# Reading a nanobody interface on a DUF1311 domain protein, mutation by mutation

The target is a DUF1311 domain-containing protein from Verrucomicrobiaceae.

Target sequence: MKLPSMLFLLAFAPLTVHAQSNAEMKEEAGSILDKSDQAMNKAYQQLLSILNDEGKKRLRETQRAWLAYRDAQAGFDSHHMAGGTGEGLERLGSLNMLTGERTKRLQEDYKRFKEFQ

Starting nanobody, numbered sequentially like the target: QVQLVESGGGLVQPGGSLRLSCAASGFYVFSATMGWYRQAPGKQRELVARFTILEEPYYADSVKGRFTISGDNAKNTVYLQMNSLKPEDTAVYYCNAEKRRYYSGGGYDNYWGQGTQVTVSS

Folding the sequences together gives this model.
Amino acid sequence: MKLPSMLFLLAFAPLTVHAQSNAEMKEEAGSILDKSDQAMNKAYQQLLSILNDEGKKRLRETQRAWLAYRDAQAGFDSHHMAGGTGEGLERLGSLNMLTGERTKRLQEDYKRFKEFQ
Amino acid sequence: QVQLVESGGGLVQPGGSLRLSCAASGFYVFSATMGWYRQAPGKQRELVARFTILEEPYYADSVKGRFTISGDNAKNTVYLQMNSLKPEDTAVYYCNAEKRRYYSGGGYDNYWGQGTQVTVSS
Repeated sequence: MKLPSMLFLLAFAPLTVHAQSNAEMKEEAGSILDKSDQAMNKAYQQLLSILNDEGKKRLRETQRAWLAYRDAQAGFDSHHMAGGTGEGLERLGSLNMLTGERTKRLQEDYKRFKEFQ
Repeated sequence: QVQLVESGGGLVQPGGSLRLSCAASGFYVFSATMGWYRQAPGKQRELVARFTILEEPYYADSVKGRFTISGDNAKNTVYLQMNSLKPEDTAVYYCNAEKRRYYSGGGYDNYWGQGTQVTVSS
């Protein structure tokens, strides 16, 4: 007759914490930006598809100008970290945020101009 | 990882047509500047056509009116429709992707496919 002790020793699996390198963090942030760019490009193409030739020309002009603005603004947002290891991450974060804002604007424009069909 | 795979080359008679395809993976073609280049034996590689959603396509003078570049977002593929082919169009055709670099001072990274042979001969 054996009654084993009811003391269950829960083996606590060690939490494997690995620090992301700057390169790994930049790769992850770049992947997130690629998805944001794709969402923006989808919204852009949807709006482009409902415009006449003049509207298409004007929209292409705005998108080219906005891309130049995005680059400059992201550079400004990260300039305090120039030469440091955090500059790239701050820049990528700014690019991602700005791209999300542009996507919303393009989607709002699509809804407005679709009413004129 | 970025990869470009060309297809659709082959042997065709003068006046014939071919459609080249460039299937991309690891990035979105509409987020890049896509191009078709060609290189004949003993010659430098030359730009044939360039595609971006931001501008009208570009064509080299030697192919204007005969070649059309286009993109298919759903298939993540760029095409080169080549009509009225001439013996002078004989070359290896390469797909190129020019992707924007967001770090390290900006600039662009270029990626190339393996090439597909186009031969225009009687």

The structures and the binding changes described here were all computed by a structure prediction model; nothing was measured in the lab.

## CDR1 and CDR2 around N41 and R60

Step 1 was E56->Y, in CDR2. In the starting design, the binder's E56 formed a salt bridge with the target's R60. Predicted affinity fell, and the starting design remained the best design so far. The model gave no reliable placement for Y56. A likely reason is charge: tyrosine has no negative charge to pair with R60.

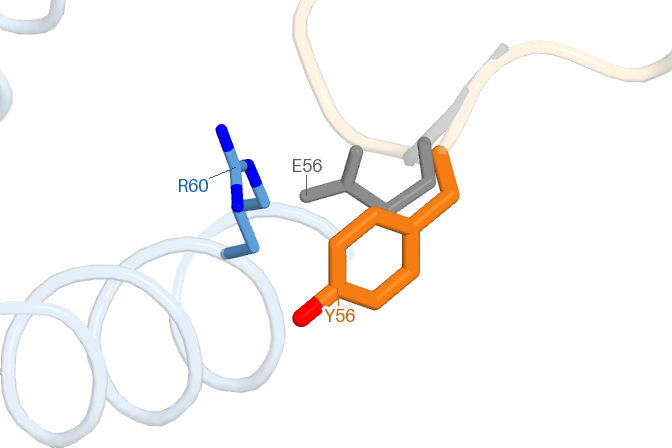
E56->Y beside the target's R60, with the old side chain in gray, the new one in orange and target residues in blue, laid onto the earlier design's pose. Throughout, dashed lines are the polar contacts of just the one model drawn; the text counts only contacts that most of the models share.

Step 2 moved to CDR1 with F30->H. The binder's F30 packed against the target's Q45, while its backbone hydrogen-bonded to N41. Predicted affinity fell, so F30 stayed. The new contacts could not be read with confidence, but histidine is more polar than phenylalanine and probably gave a weaker hydrophobic contact.

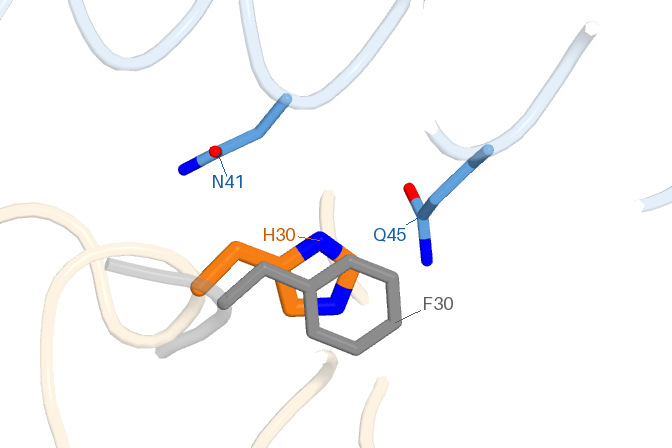
F30->H in CDR1, near the target's N41 and Q45.

Step 3 combined two mutations, L54->A in CDR2 and Y103->N in CDR3. L54 packed on the target's Q63, R64 and L67, and its backbone hydrogen-bonded to R64; Y103 packed on K26 and G88. The pair lowered predicted affinity and was not kept. Both new side chains are smaller, which may have cost packing, but the model's placement was uncertain and the two effects cannot be separated.

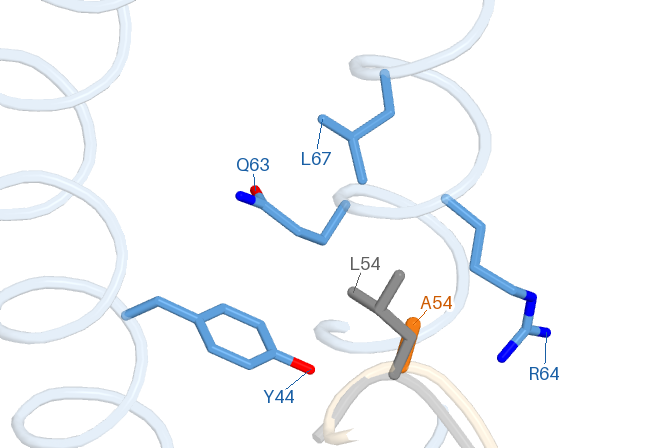
L54->A, laid onto the earlier design's pose, near the target's Y44, Q63, R64 and L67.

Step 4 was S31->G in CDR1, where the binder's S31 hydrogen-bonded to the target's N41. Predicted affinity fell, and serine stayed. No dependable contacts were available for the variant. Glycine has no side chain with which to replace that hydrogen bond, which probably explains at least part of the loss.

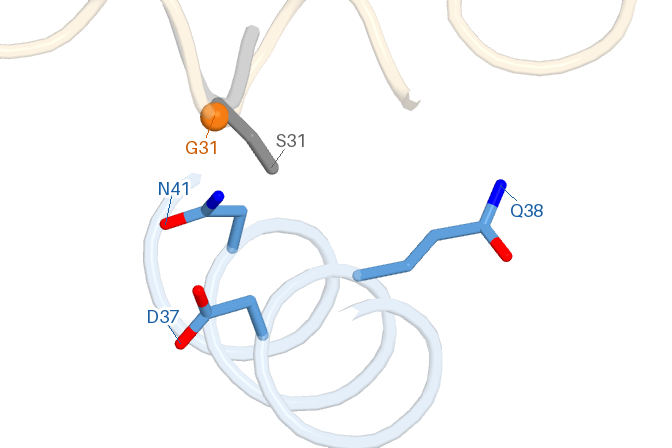
S31->G in CDR1, near the target's D37, Q38 and N41.

Step 5 paired L54->G with E56->L, both in CDR2. These positions supplied the packing on Q63, R64 and L67 and the salt bridge with R60. The double mutant was predicted to bind less well than the best design so far, which was left unchanged. Its pose was not trustworthy in detail. One mutation removed a hydrophobic side chain and the other a negative charge, so either or both could be responsible.

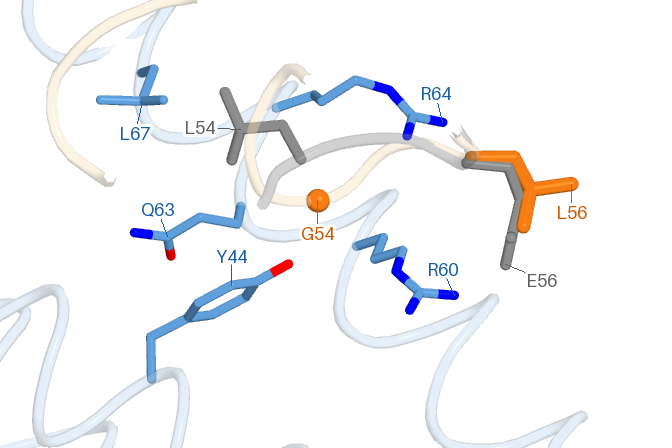
L54->G and E56->L, laid onto the earlier design's pose, near the target's Y44, R60, Q63, R64 and L67.

Step 6 returned to position 31 with S31->H, again replacing the serine that hydrogen-bonded to N41. Predicted affinity fell, and S31 was retained. The model offered no clear view of H31. Histidine can form hydrogen bonds, so its much larger size is the likelier problem.

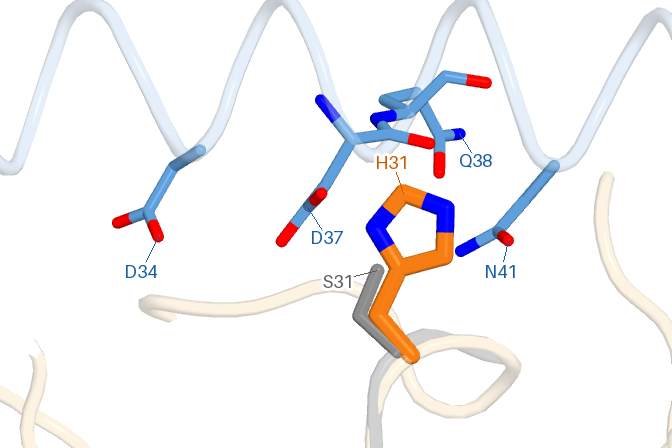
S31->H, laid onto the earlier design's pose, near the target's D34, D37, Q38 and N41.

Step 7 tested L54->F alone. The leucine's side chain lay against Q63, R64 and L67. Predicted affinity fell, and leucine stayed. Where F54 would sit was unclear. Phenylalanine is also hydrophobic, so the difference probably lies in its larger, flat ring, which may suit this spot less well.

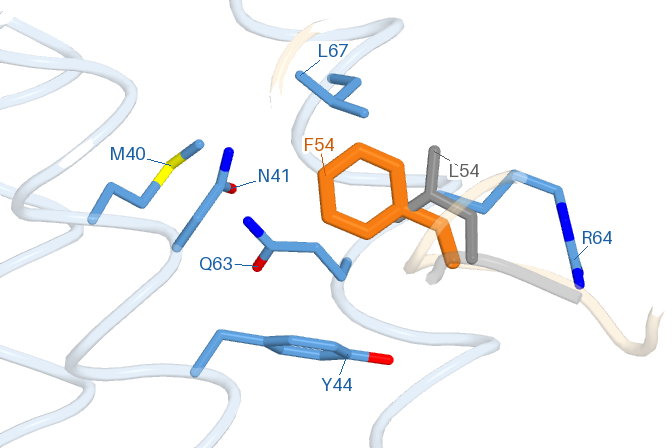
L54->F in CDR2, near the target's M40, N41, Y44, Q63, R64 and L67.

Step 8 was Y28->N in CDR1, where the binder's Y28 packed on the target's D34 and Q38. Predicted affinity was essentially unchanged, and the best design so far kept its tyrosine. N28 still packed on Q38 and gained a hydrogen bond to N41. Elsewhere, S31 gained a hydrogen bond to D37 and N73 a backbone hydrogen bond to Q38, while F30 lost its backbone bond to N41 and Y102 its bond to D37. R100 also no longer sat near the like-charged R70. These gains and losses may roughly cancel.

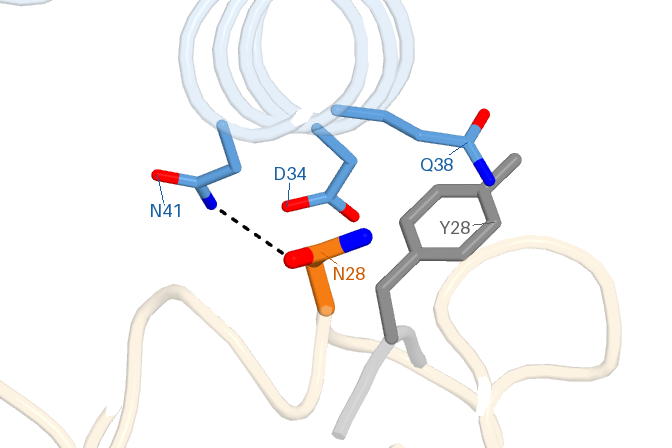
Y28->N in CDR1, near the target's D34, Q38 and N41.

## CDR3 between D34 and R91

Step 9 changed two neighbors in CDR3, Y103->E and S104->I. Y103 packed on the target's K26 and G88, while S104 had no steady contact. Predicted affinity rose, and the double mutant became the best design so far. E103 came only marginally near R91, but I104 packed on E87 and R91. In addition, K99 formed a salt bridge with D34, and Y102 gained packing on G30 and a hydrogen bond to D34 while losing its packing on L95. The new hydrophobic contact from I104 may have helped, though the two mutations were never tested apart.

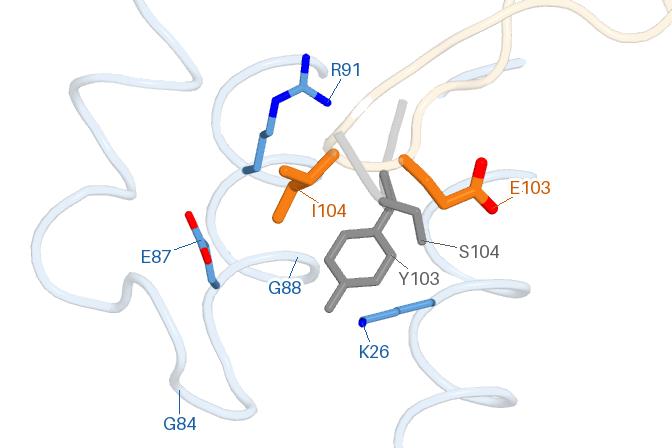
Y103->E and S104->I in CDR3, near the target's K26, G84, E87, G88 and R91.

Step 10 joined F30->G in CDR1 to Y102->R in CDR3. F30 packed on Q45. Y102 packed on G30, L33, D34 and L92, hydrogen-bonded to D34 and D37, and made a backbone hydrogen bond to R91. Predicted affinity fell sharply, and neither mutation was carried forward. The variant's contacts were not resolved. Both changes removed an aromatic ring, a plausible shared cause, but the pair does not show which mattered more.

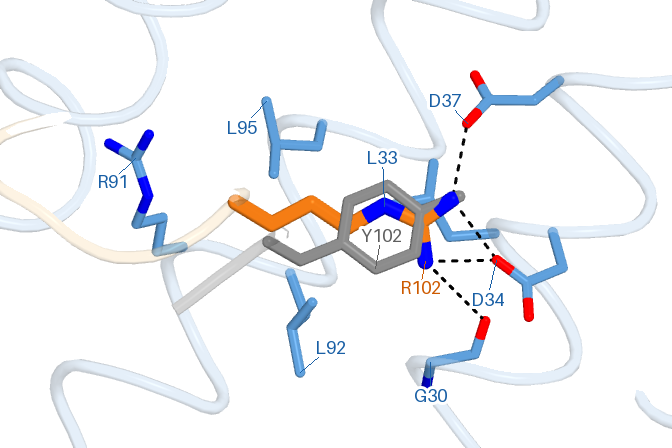
Y102->R in CDR3, near the target's G30, L33, D34, D37, R91, L92 and L95.

Step 11 was Y102->T by itself, at the same tyrosine packed among G30, L33, D34 and L92 and bonded to D34 and D37. Predicted affinity dropped by a large margin, and Y102 stayed. No reliable pose emerged. Threonine keeps a hydroxyl but is much smaller and has no ring, so lost packing is the likely reason.

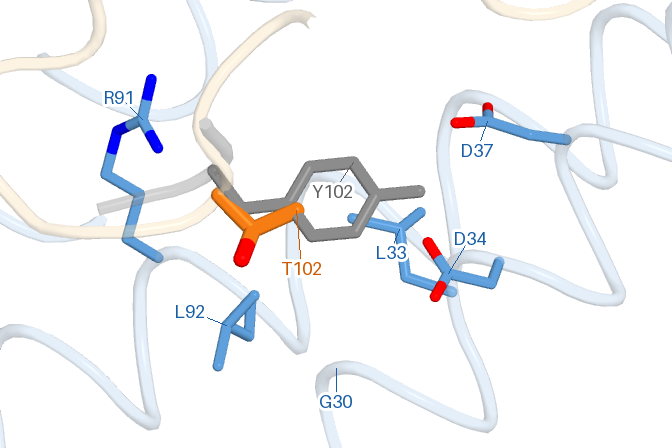
Y102->T in CDR3, near the target's G30, L33, D34, D37, R91 and L92.

Step 12 combined Y28->D with Y102->Q. Y28 packed on D34 and Q38; Y102 held its packing and hydrogen bonds around D34, D37 and L92. Predicted affinity fell, and both tyrosines remained. The interface of the variant was too uncertain to interpret. D28 would put a negative charge near the target's D34, and Q102 would lack the aromatic ring; the blame cannot be divided between them.

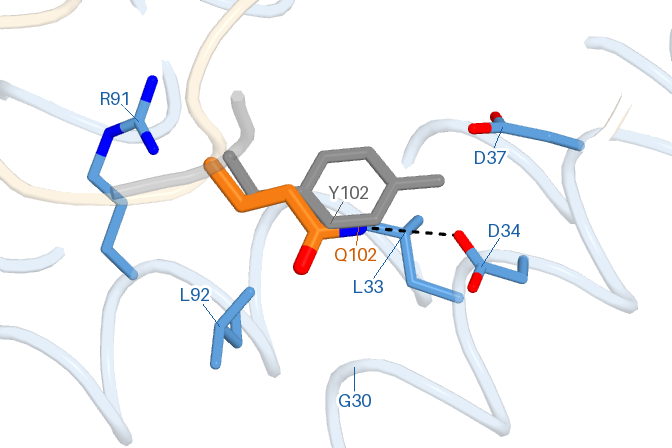
Y102->Q in CDR3, near the target's G30, L33, D34, D37, R91 and L92.

## CDR1 and CDR3 across N41, D37 and L92

Step 13 changed adjacent CDR1 residues, F30->L and S31->Y. F30 packed on Q45 with its backbone bonded to N41, and S31 hydrogen-bonded to N41. The predicted affinity fell steeply, leaving the best design so far as it was. The model was not sure how the new side chains would sit. Tyrosine is far bulkier than serine and may not have fitted, but leucine's share is unknown.

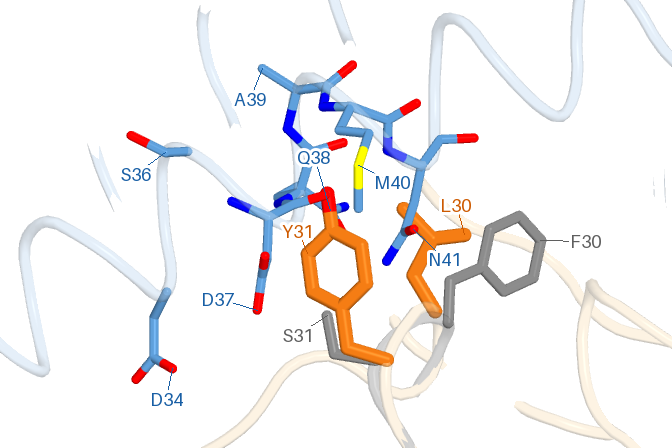
S31->Y and F30->L, laid onto the earlier design's pose, near the target's D34, S36, D37, Q38, A39, M40 and N41.

Step 14 paired E55->Q in CDR2 with Y102->F in CDR3. E55 made only slight contact with R60 and R64, whereas Y102 had its full set of packing and hydrogen bonds. Predicted affinity fell heavily, and the pair was dropped. The new contacts were unclear. Phenylalanine keeps the ring but lacks the hydroxyl needed for side-chain hydrogen bonds to D34 and D37, which may explain much of the loss; E55->Q could also have contributed.

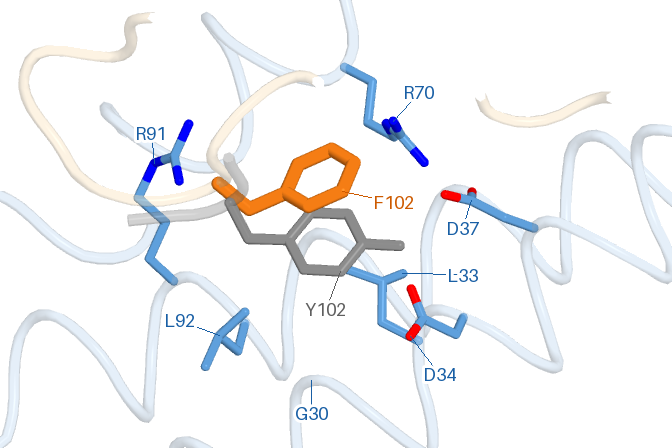
Y102->F, laid onto the earlier design's pose, near the target's G30, L33, D34, D37, R70, R91 and L92.

Step 15 was S31->N, replacing the serine bonded to N41. Predicted affinity rose, and N31 joined the best design so far. Its side chain kept the hydrogen bond to N41, added hydrogen bonds to the backbone of D34 and Q38, and packed on D37. Asparagine's larger polar side chain probably allowed these extra contacts.

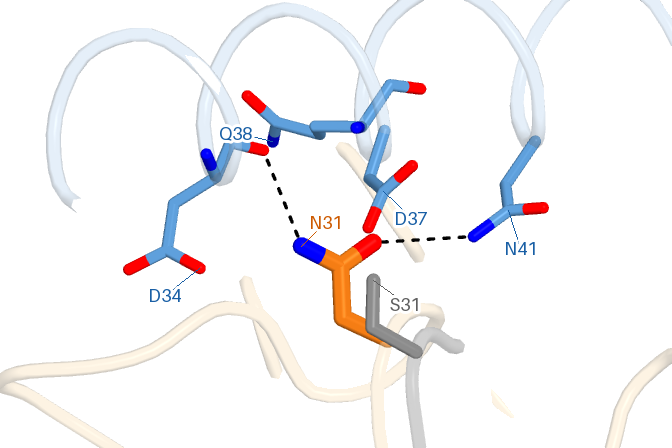
S31->N in CDR1, near the target's D34, D37, Q38 and N41.

Step 16 put the starting residues back at two positions, N31->S and E103->Y. N31 had the hydrogen bonds just described, while E103 scarcely met R91. Predicted affinity fell by a large amount, so N31 and E103 stayed. The pose was not dependable. Serine's smaller side chain may have given up some of asparagine's contacts, but the effect of Y103 cannot be split out.

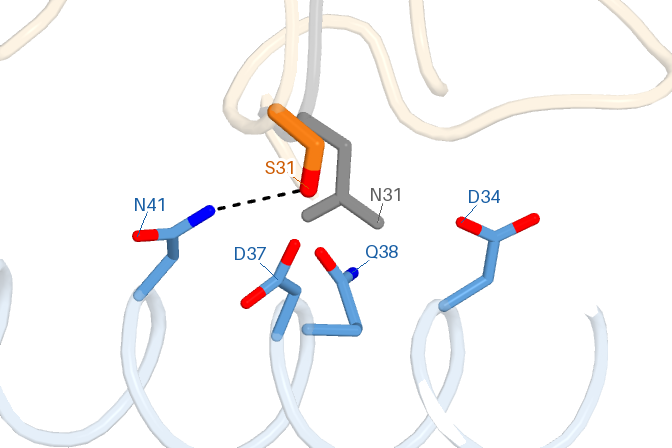
N31->S in CDR1, near the target's D34, D37, Q38 and N41.

Step 17 combined E55->Y in CDR2 with Y102->R in CDR3. E55 touched R60 and R64 only lightly; Y102 still packed on G30, L33, D34 and L92 and bonded to D34 and D37. Predicted affinity fell strongly, and neither change was kept. Without a confident pose, the cause stays open, though arginine again lacks the aromatic ring at position 102.

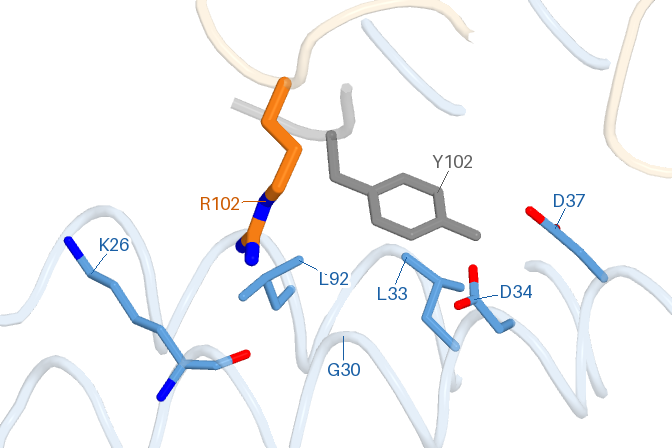
Y102->R, laid onto the earlier design's pose, near the target's K26, G30, L33, D34, D37 and L92.

Step 18 was F30->I in CDR1. F30 packed on N41 and Q45, with its backbone bonded to N41. Predicted affinity rose sharply, and I30 entered the best design so far. It kept the backbone bond and packed on Q38, N41, K42 and Q45. Nearby, I53 gained packing on Q45, L54 on R64, and N73 a hydrogen bond to Q45, while Y102 lost its contact with G30. A compact, branched hydrophobic side chain may simply fit better here than a flat ring.

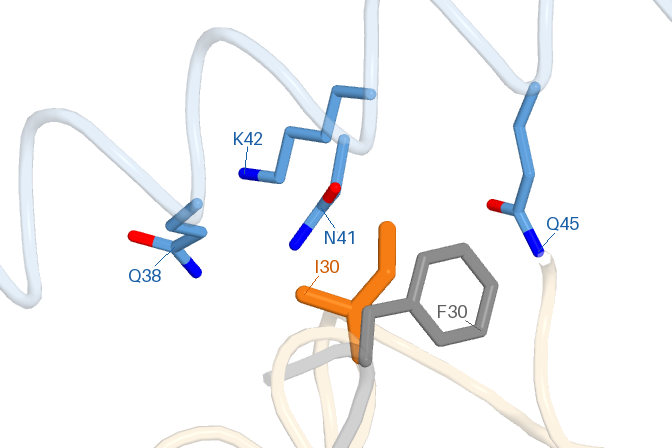
F30->I in CDR1, near the target's Q38, N41, K42 and Q45.

## The final design

The best design overall is the one from step 18, carrying F30->I, S31->N, Y103->E and S104->I. Its predicted affinity is far above that of the starting design.

Final nanobody: QVQLVESGGGLVQPGGSLRLSCAASGFYVINATMGWYRQAPGKQRELVARFTILEEPYYADSVKGRFTISGDNAKNTVYLQMNSLKPEDTAVYYCNAEKRRYEIGGGYDNYWGQGTQVTVSS

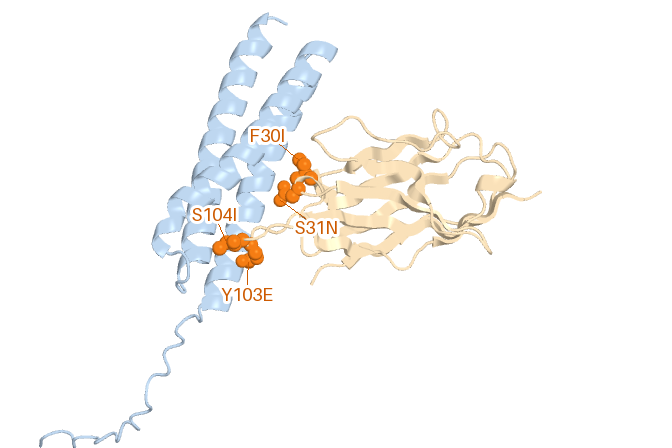
The whole final complex, with the target in pale blue, the binder in pale orange and the side chains that differ from the start as orange spheres.

## What this target wants from a binder

The predictions favor a tyrosine at binder position 102, where it packs near L33 and L92 and hydrogen-bonds to D34 and D37. Every replacement lowered predicted affinity, although only threonine was tested alone. It seems wise to keep both ring and hydroxyl.

In CDR1, position 31 favors a mid-sized polar side chain: asparagine beat serine, while glycine and histidine each did worse than serine. Position 30 favors isoleucine. Histidine alone did worse than phenylalanine; glycine and leucine failed only alongside other mutations, so they are less clearly excluded. Position 28 looks more tolerant, since asparagine matched tyrosine, but aspartate near D34 is a doubtful choice.

In CDR2, the predictions favor leucine at 54, against Q63, R64 and L67, with phenylalanine the one substitute tested alone and found worse. Position 56 favors a negative charge facing R60. In CDR3, glutamate at 103 with isoleucine at 104 did well as a pair, and the isoleucine makes the clearer contact, against E87 and R91.